Side-chain substitutions in a minibinder against a CtsR family regulator

The target is a CtsR family transcriptional regulator from a Bacillota bacterium. Its site lies toward the C-terminus, on helices and adjoining loops that present both hydrophobic and charged side chains. The binder, 92 residues long, meets it with helices 2 and 4.

Target sequence: MASLADLIESYIKQQLRRSENQAIAISRAQLAELFSCVPSQINYVLTTRFTMERGYMIESRRGGGGYIRIVRVDKSDRPRMAEQLLLEIGDEISESQAEQFLASFRELGVLSDKQKRVIRALLQRETAQIGQGRARLRASLLRSLVILIMQCNNENEV

Starting binder sequence: PSLEERFEEIRKLAESNEMKFYFKALKLFSLSLIDVLGIDEDLALEVMKEEIEKYKEEVEELEEDVSKNEKIEIALELGLEFVRDVLERSKQ

Backbone model:
Amino acid sequence: MASLADLIESYIKQQLRRSENQAIAISRAQLAELFSCVPSQINYVLTTRFTMERGYMIESRRGGGGYIRIVRVDKSDRPRMAEQLLLEIGDEISESQAEQFLASFRELGVLSDKQKRVIRALLQRETAQIGQGRARLRASLLRSLVILIMQCNNENEV
Amino acid sequence: PSLEERFEEIRKLAESNEMKFYFKALKLFSLSLIDVLGIDEDLALEVMKEEIEKYKEEVEELEEDVSKNEKIEIALELGLEFVRDVLERSKQ
Repeated sequence: MASLADLIESYIKQQLRRSENQAIAISRAQLAELFSCVPSQINYVLTTRFTMERGYMIESRRGGGGYIRIVRVDKSDRPRMAEQLLLEIGDEISESQAEQFLASFRELGVLSDKQKRVIRALLQRETAQIGQGRARLRASLLRSLVILIMQCNNENEV
Repeated sequence: PSLEERFEEIRKLAESNEMKFYFKALKLFSLSLIDVLGIDEDLALEVMKEEIEKYKEEVEELEEDVSKNEKIEIALELGLEFVRDVLERSKQ
């Protein structure tokens, strides 16, 4: 007998298979309503069944209003996806957008937890005293720091 | 000399792989400060040379068992000091 978690997982996987780009945007509230469950059950499924180890990434950078993006990710695609994510850092980003990018780079395995925390602190502290150009400096620093880390990782691979 | 040529002269001070990584970090930070905030090139490069010498002293203390992640974390922390120093001196 399939559990509620199994049903939710199967539904999300089916929506991913039907998508043109191996990604879907869904609302935690819509899922909870569809399956007549509490939001914590949705979070349980997302965190246990849709992990990077299992080939999935959950992005929240697109979704004010509770939407999340679930992306099917092959391990061989992680470097390419990280490079694409770098291109999505525009010329300016808000503090909230920077946090969303950091979370996505962490999920892709580009950053460790400590590296994410250090970069967050650096961005917050070093842009706090800037009036004009703050969002531009934030974007430039985030991009540079991630490029640096990716270059370090690549130089150590054979 | 161009800015790139000036970076290249500083790069020659980076003799080890760890120093080359730190140099790349400082160059990216410097370009961010110069291009976005208009920080004086001479100031950024002066501080950059100082930070490379500081890192040489710390690398000798870390010799053998420093992992890739530890090297990255050290470079990030020293890069933070670099950015702070440049910004503080630019206000004088």

All structures and binding effects described here come from computer prediction, not laboratory measurement. Each variant is made from the running best, initially the starting binder, and is compared with it. Substitutions always refer to the binder.

1. The substitution p.Leu76Tyr enlarges a helix 4 residue that grazes target Gln115, Val118, Leu122, Leu145 and Ile149. As long as it is included, the binder is predicted to underperform the running best. No reliable pose emerges. A rigid ring with a hydroxyl group may fit poorly among these mostly aliphatic neighbors.

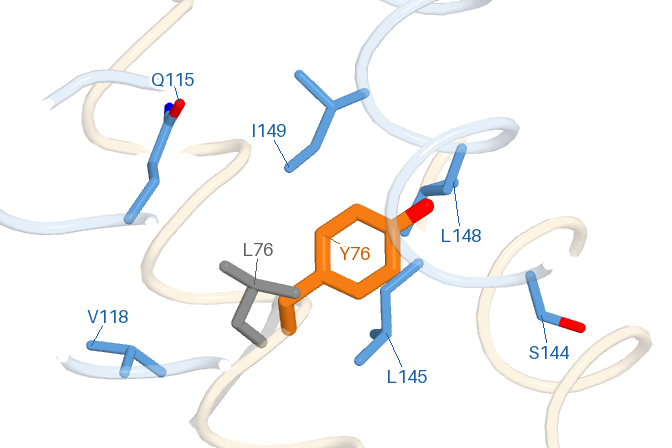
The p.Leu76Tyr variant laid onto the earlier pose near target Gln115, Val118, Leu145 and Ile149, with the old side chain gray, the new one orange and target residues blue. In every panel, a dashed line is a polar contact in that particular model; the description keeps to bonds found in a majority of the models.

2. The substitution p.Leu76Glu puts a charge in place of the same lightly touching leucine. In simulations of the complex, this variant is predicted to bind less favorably than the running best. Its placement is also uncertain. Stripping water from a carboxylate is costly, so the two replacements together suggest that this position prefers a moderate, nonpolar side chain.

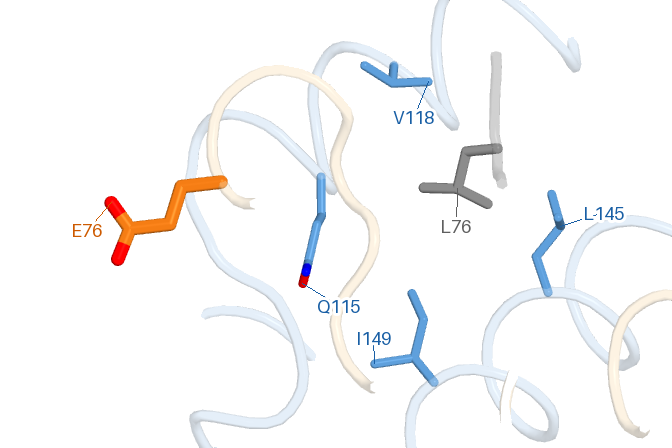
The p.Leu76Glu variant laid onto the earlier pose near target Gln115, Val118, Leu145 and Ile149.

3. The substitutions p.Ala25Gly and p.Leu87Ala trim both helices. Ala25 rests against target Leu148, while Leu87 brushes target Glu126 and Gln129. With both in place, predicted binding is weaker than for the running best. The model cannot position the binder confidently. Both remove nonpolar surface, and glycine can loosen a helix, but their effects cannot be separated.

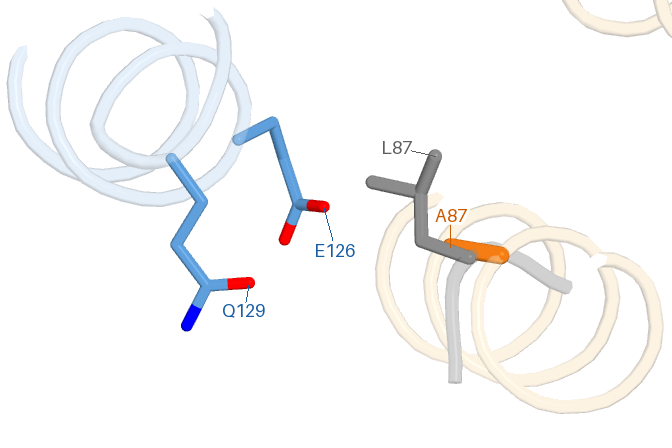
The p.Leu87Ala substitution beside target Glu126 and Gln129.

4. This variant combines p.Asp35Glu and p.Leu80Tyr. Asp35, on helix 2, has no lasting target contact, whereas Leu80, on helix 4, lies against target Leu122 and Glu126. As long as the pair is included, the binder is expected to fall short of the running best. There is no dependable pose. The broad ring may be awkward here, although the longer acid could also contribute.

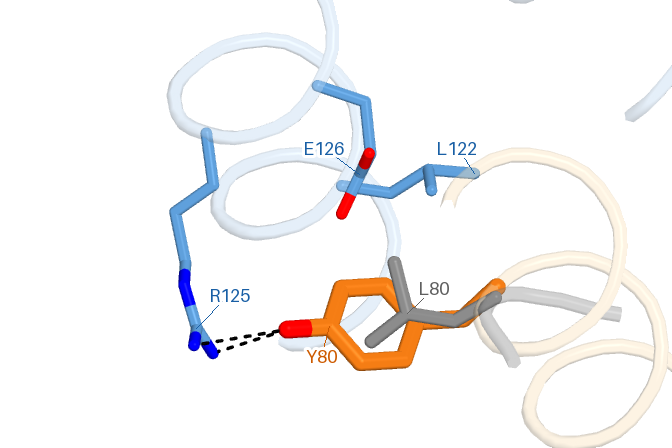
The p.Leu80Tyr substitution beside target Leu122, Arg125 and Glu126.

5. The substitution p.Lys91His replaces a lysine at the end of helix 4 that hydrogen-bonds to target Gln129. In simulations, the variant is predicted to bind about as favorably as the running best, which is retained. His91 makes no steady contact, while binder Leu87 settles against target Ile130. The hydrogen bond appears dispensable, or the new packing offsets its loss.

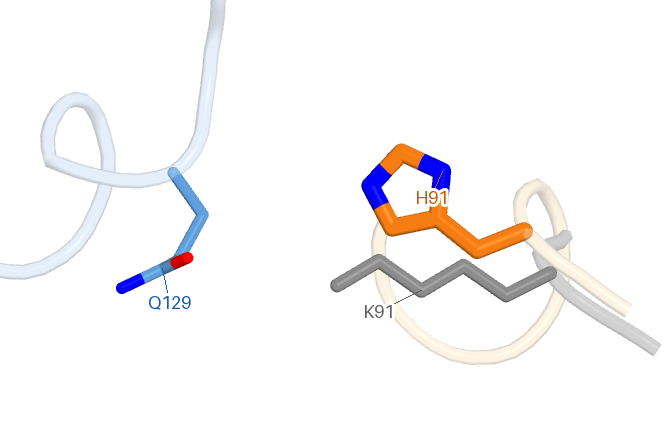
The p.Lys91His substitution beside target Gln129.

6. The substitutions p.Glu73Arg and p.Glu77Gln remove two acids from helix 4. Glu73 lies against target Lys114 and forms a salt bridge with it, and Glu77 just reaches the same lysine. With both in place, modelled binding is weaker than for the running best. No trustworthy pose results. Arginine facing lysine plausibly turns attraction into repulsion, though neither substitution is isolated.

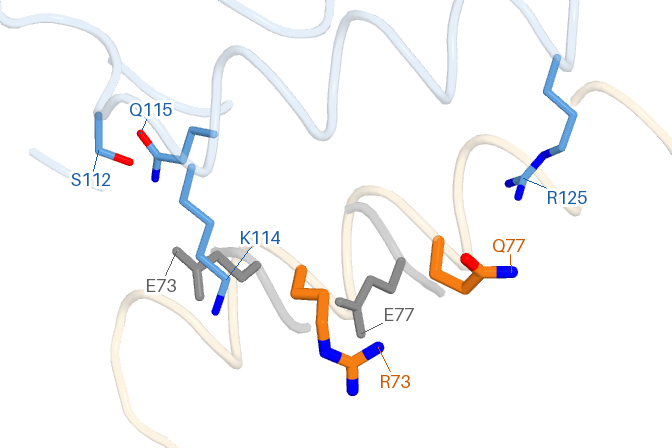
The p.Glu73Arg and p.Glu77Gln substitutions near target Ser112, Lys114, Gln115 and Arg125.

7. The substitutions p.Arg11Lys and p.Glu73Asp both conserve charge. Arg11, on helix 1, has no steady target contact, and Glu73 pairs with target Lys114. As long as they are included, the binder is predicted to track the running best closely, and they are not adopted. Lys11 remains uninvolved and Asp73 keeps the packing and salt bridge, although binder Leu28 loses target Ser144. The flexible target lysine can probably reach an acid of either length.

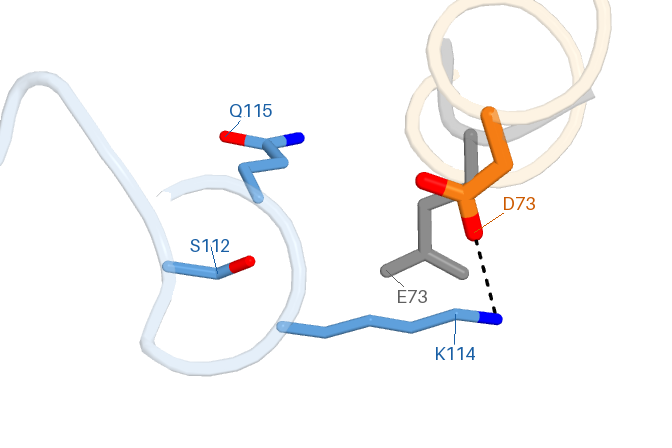
The p.Glu73Asp substitution near target Ser112, Lys114 and Gln115.

8. Here p.Phe21His accompanies p.Glu73Arg. Phe21, on helix 2, covers target Leu148 and Cys152, while Glu73 is the partner of target Lys114. In the modelled complex, the variant is expected to bind less favorably than the running best. Its pose is unresolved. Histidine offers a hydrophobic patch a smaller, more polar ring, but the charge reversal shared with variant 6 might suffice to explain the result.

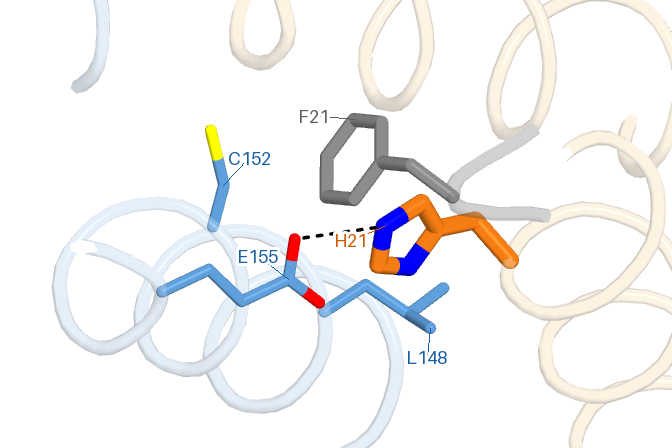
The p.Phe21His substitution near target Leu148, Cys152 and Glu155.

9. The substitutions p.Lys24Tyr and p.Leu80Asp alter one residue on each contact helix. Lys24 skims target Leu148 and Gln151, and Leu80 leans on target Leu122 and Glu126. With both in place, predicted binding is weaker than for the running best. No arrangement is confidently modelled. A short acid could repel target Glu126 and leave Leu122 uncovered, but the tyrosine may share responsibility.

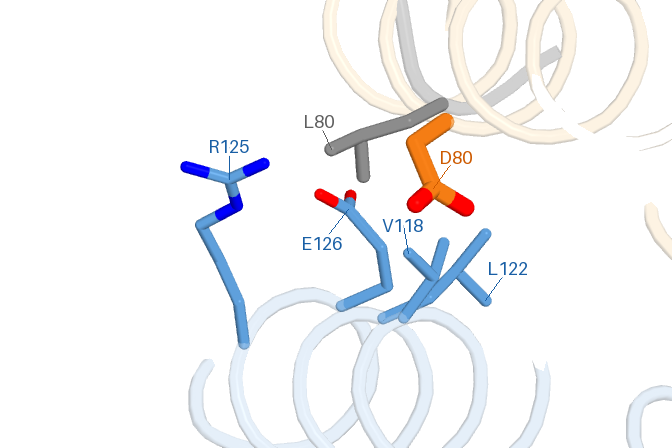
The p.Leu80Asp substitution, with the variant laid onto the earlier pose, near target Val118, Leu122, Arg125 and Glu126.

10. The substitution p.Leu87Phe enlarges the leucine that lightly touches target Glu126 and Gln129. As long as it is included, the binder is expected to match the running best roughly, so leucine stays. Phe87 presses against target Glu126 and Ile130. There seems to be room for a ring, but fuller contact brings no clear advantage.

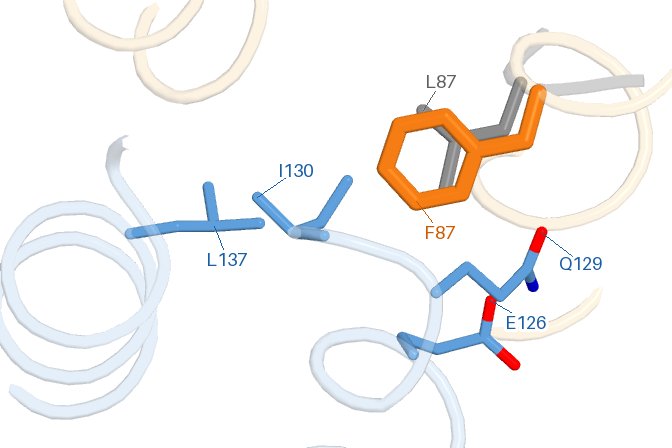
The p.Leu87Phe substitution near target Glu126, Gln129, Ile130 and Leu137.

11. This variant carries p.Leu80Arg and p.Lys91Gln. Leu80 contacts target Leu122 and Glu126, and Lys91 hydrogen-bonds to target Gln129. In simulations, the variant is predicted to bind far more favorably than the running best, and both substitutions are carried forward. Arg80 keeps the leucine's contacts despite approaching the like-charged target Arg125, while Gln91 only grazes target Gln129. Binder Leu33, Leu37 and Leu87 gain packing against target Leu137, Gly133 and Ile130, respectively. Arginine may suit this mixed surface because its hydrocarbon stem can cover a leucine while its charged tip complements a glutamate. Neither substitution is tested alone, however, so the credit belongs to the pair.

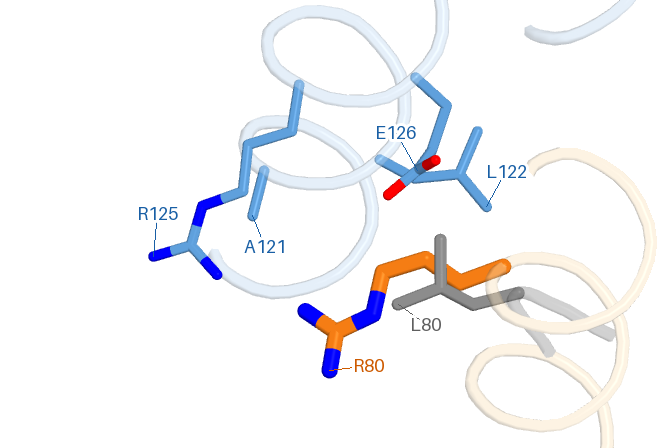
The p.Leu80Arg substitution near target Ala121, Leu122, Arg125 and Glu126.

12. The substitution p.Asn69Lys replaces a helix 4 asparagine that hydrogen-bonds to target Gln115. With it in place, predicted binding is much weaker than for the running best. Lys69 merely brushes target Ser112 and Gln115. Binder Lys24 leaves target Leu148 and pairs with target Glu155, and binder Ser32 gains a hydrogen bond to target Ser144. A long, positive side chain may be unwelcome near target Lys114, and the new polar contacts apparently do not compensate.

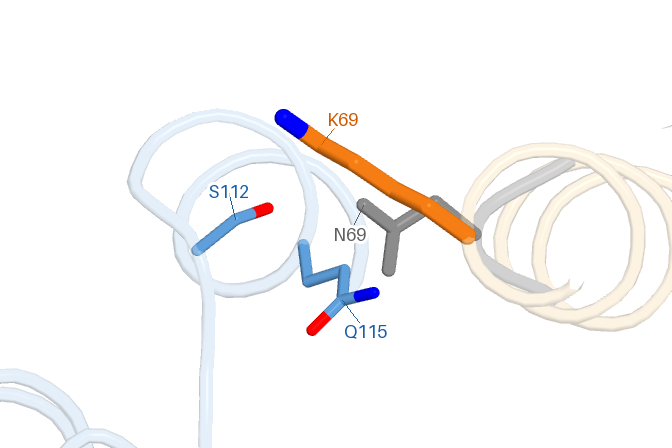
The p.Asn69Lys substitution beside target Ser112 and Gln115.

13. The substitutions p.Lys71Phe and p.Arg84His both lie on helix 4. Lys71 just touches target Cys152, while Arg84, in the running best, lies against target Glu126 and forms a salt bridge with it. As long as both are included, the binder is predicted to underperform the running best by a wide margin. Phe71 finds no steady partner, and His84 scarcely reaches target Glu126. Binder Lys24 pairs with target Glu155, but binder Leu33, Leu37 and Leu76 each lose packing. The missing salt bridge is a plausible cause, though it is not isolated.

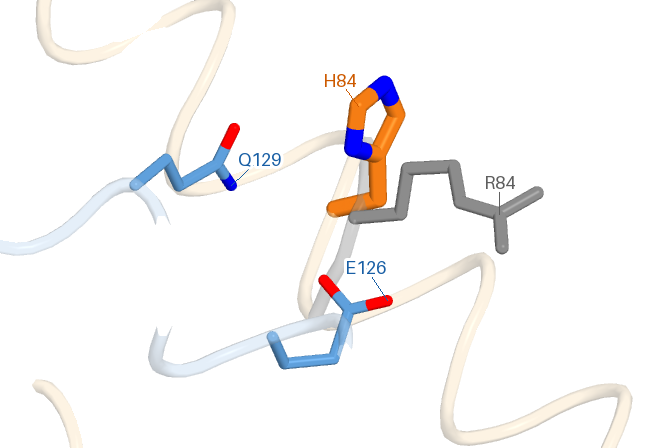
The p.Arg84His substitution beside target Glu126 and Gln129.

14. The substitution p.Ile72Val removes one carbon from a helix 4 residue nestled against target Gln115, Ile149 and Cys152. In simulations, the variant is predicted to bind less favorably than the running best. Val72 keeps the same neighbors, but binder Asn69 loses its hydrogen bond to target Gln115. Valine probably fills the space less snugly.

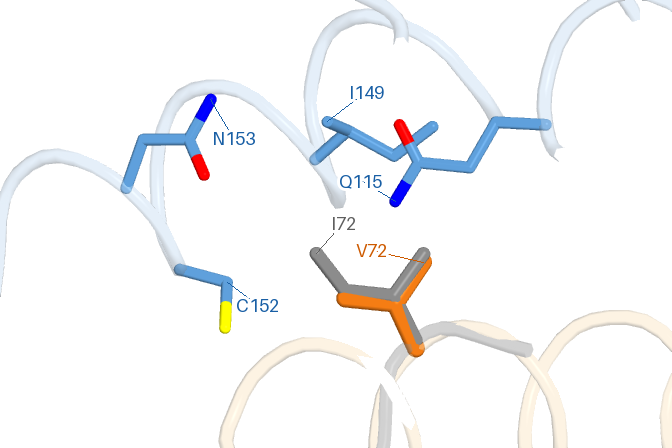
The p.Ile72Val substitution near target Gln115, Ile149, Cys152 and Asn153.

15. The substitution p.Arg84Glu reverses the charge of the residue paired with target Glu126. With it in place, modelled binding is much weaker than for the running best. Glu84 now sits close to a like charge. Binder Lys24, Leu33 and Leu37 lose packing, although binder Ser32 and Lys68 gain contacts with target Ser144 and Asn153, respectively. Together with variant 13, this single change suggests that position 84 needs a long, positive side chain.

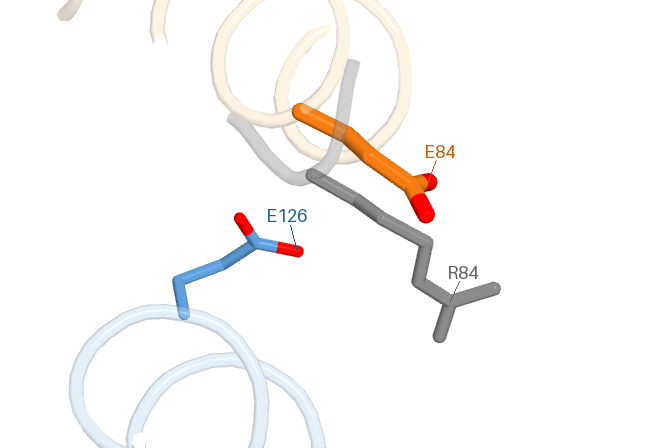
The p.Arg84Glu substitution beside target Glu126.

16. The substitution p.Lys24His replaces a helix 2 lysine that, in the running best, lies along target Leu148. As long as it is included, the binder is expected to fall far behind the running best. His24 gives up that packing for a hydrogen bond to target Gln151. Lysine's flexible stem may cover the leucine better than a ring can, though this exchange hardly explains so large an effect.

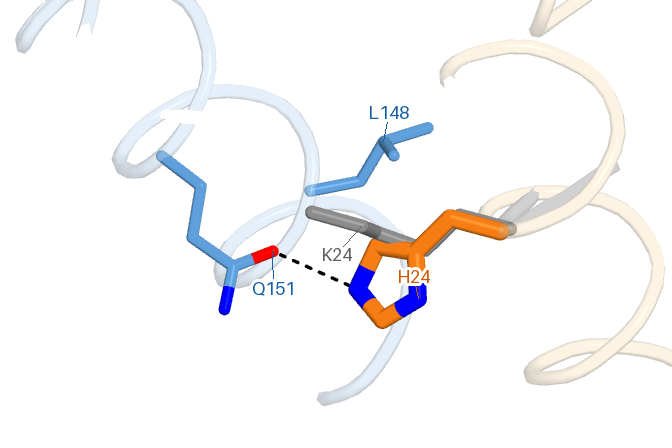
The p.Lys24His substitution beside target Leu148 and Gln151.

17. The substitution p.Ala25Met lengthens the small helix 2 residue that rests on target Leu148. In the modelled complex, the variant is expected to bind far more favorably than the running best, and it takes that design's place. Met25 reaches target Leu145 as well as Leu148. Binder Phe21, Glu77 and Arg80 gain packing against target Ile149, Val118 and Ala121, respectively. Meanwhile, binder Asn69 loses its hydrogen bond, Glu73 its salt bridge and Val83 its contact with target Glu126. Methionine likely fills hydrophobic space that alanine leaves empty, outweighing these losses.

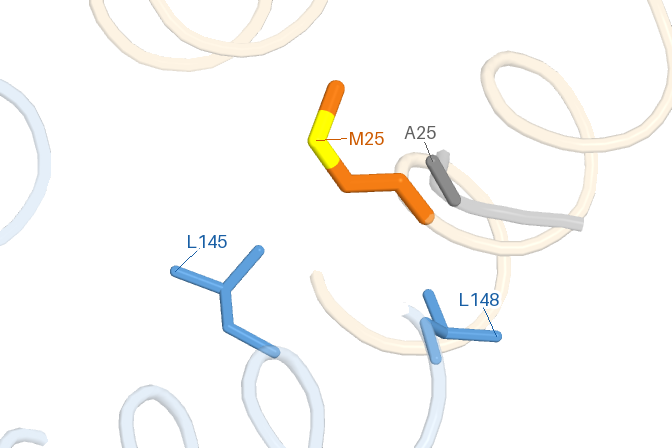
The p.Ala25Met substitution beside target Leu145 and Leu148.

18. The substitution p.Leu87Ile changes the branching of a residue that now rests against target Ile130. With it in place, predicted binding is about the same as for the running best, and leucine is kept. Ile87 contacts target Gln129 and Ile130, while binder Leu37 loses target Gly133. As with phenylalanine, this position seems tolerant of different large hydrophobic shapes.

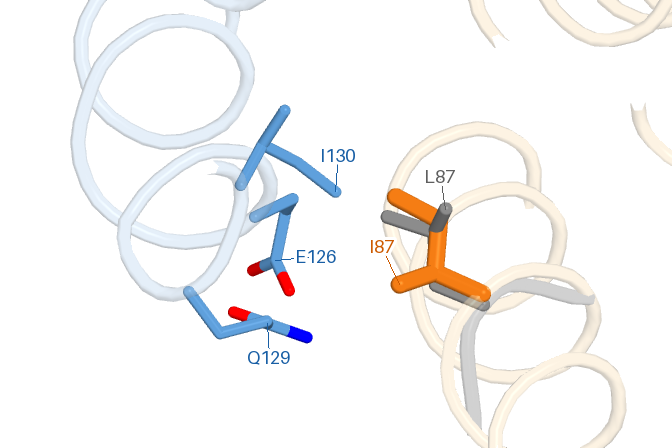
The p.Leu87Ile substitution near target Glu126, Gln129 and Ile130.

The best design overall is variant 17, which carries p.Ala25Met, p.Leu80Arg and p.Lys91Gln. It has a confidently modelled interface and is predicted to bind far better than the starting binder.

Final binder sequence: PSLEERFEEIRKLAESNEMKFYFKMLKLFSLSLIDVLGIDEDLALEVMKEEIEKYKEEVEELEEDVSKNEKIEIALELGREFVRDVLERSQQ

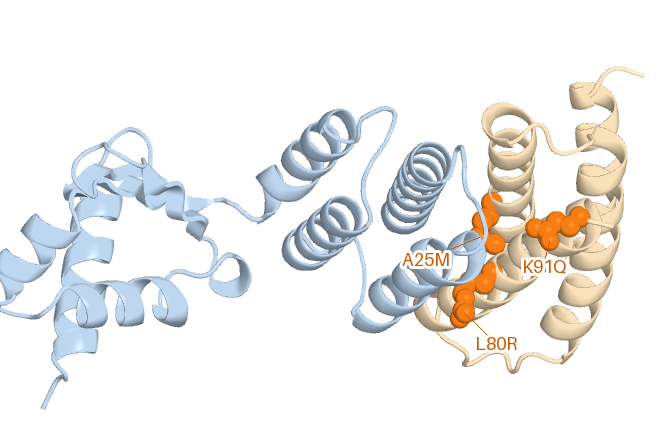
The whole final complex, with the target pale blue, the binder pale orange and side chains that differ from the start as orange spheres.

The predictions favor a binder that covers the target's hydrophobic surface and complements the charges beside it. On helix 2, they favor a long, flexible nonpolar residue at position 25, reaching target Leu145 and Leu148, with lysine at 24. Binder Phe21 and Phe29 flank it, while Leu33, Val36 and Leu37 extend the packing toward target Ile130 and Leu137, although none of these is tested alone. On helix 4, they favor isoleucine at 72 against target Gln115 and Cys152, and leucine at 76 against target Val118, Ile119 and Leu145.

Among polar residues, the predictions favor arginine at binder position 84 and, with glutamine at 91, at position 80. In the final model, both arginines form salt bridges with target Glu126. Asparagine at 69 and an acid at 73 suit the region around target Lys114, even though their original polar bonds do not persist. Position 87 accepts several large hydrophobic residues. The changes to avoid are acids facing target Glu126, added positive charge near target Lys114, tyrosine or glutamate at 76, a smaller residue at 72, and histidine at 24.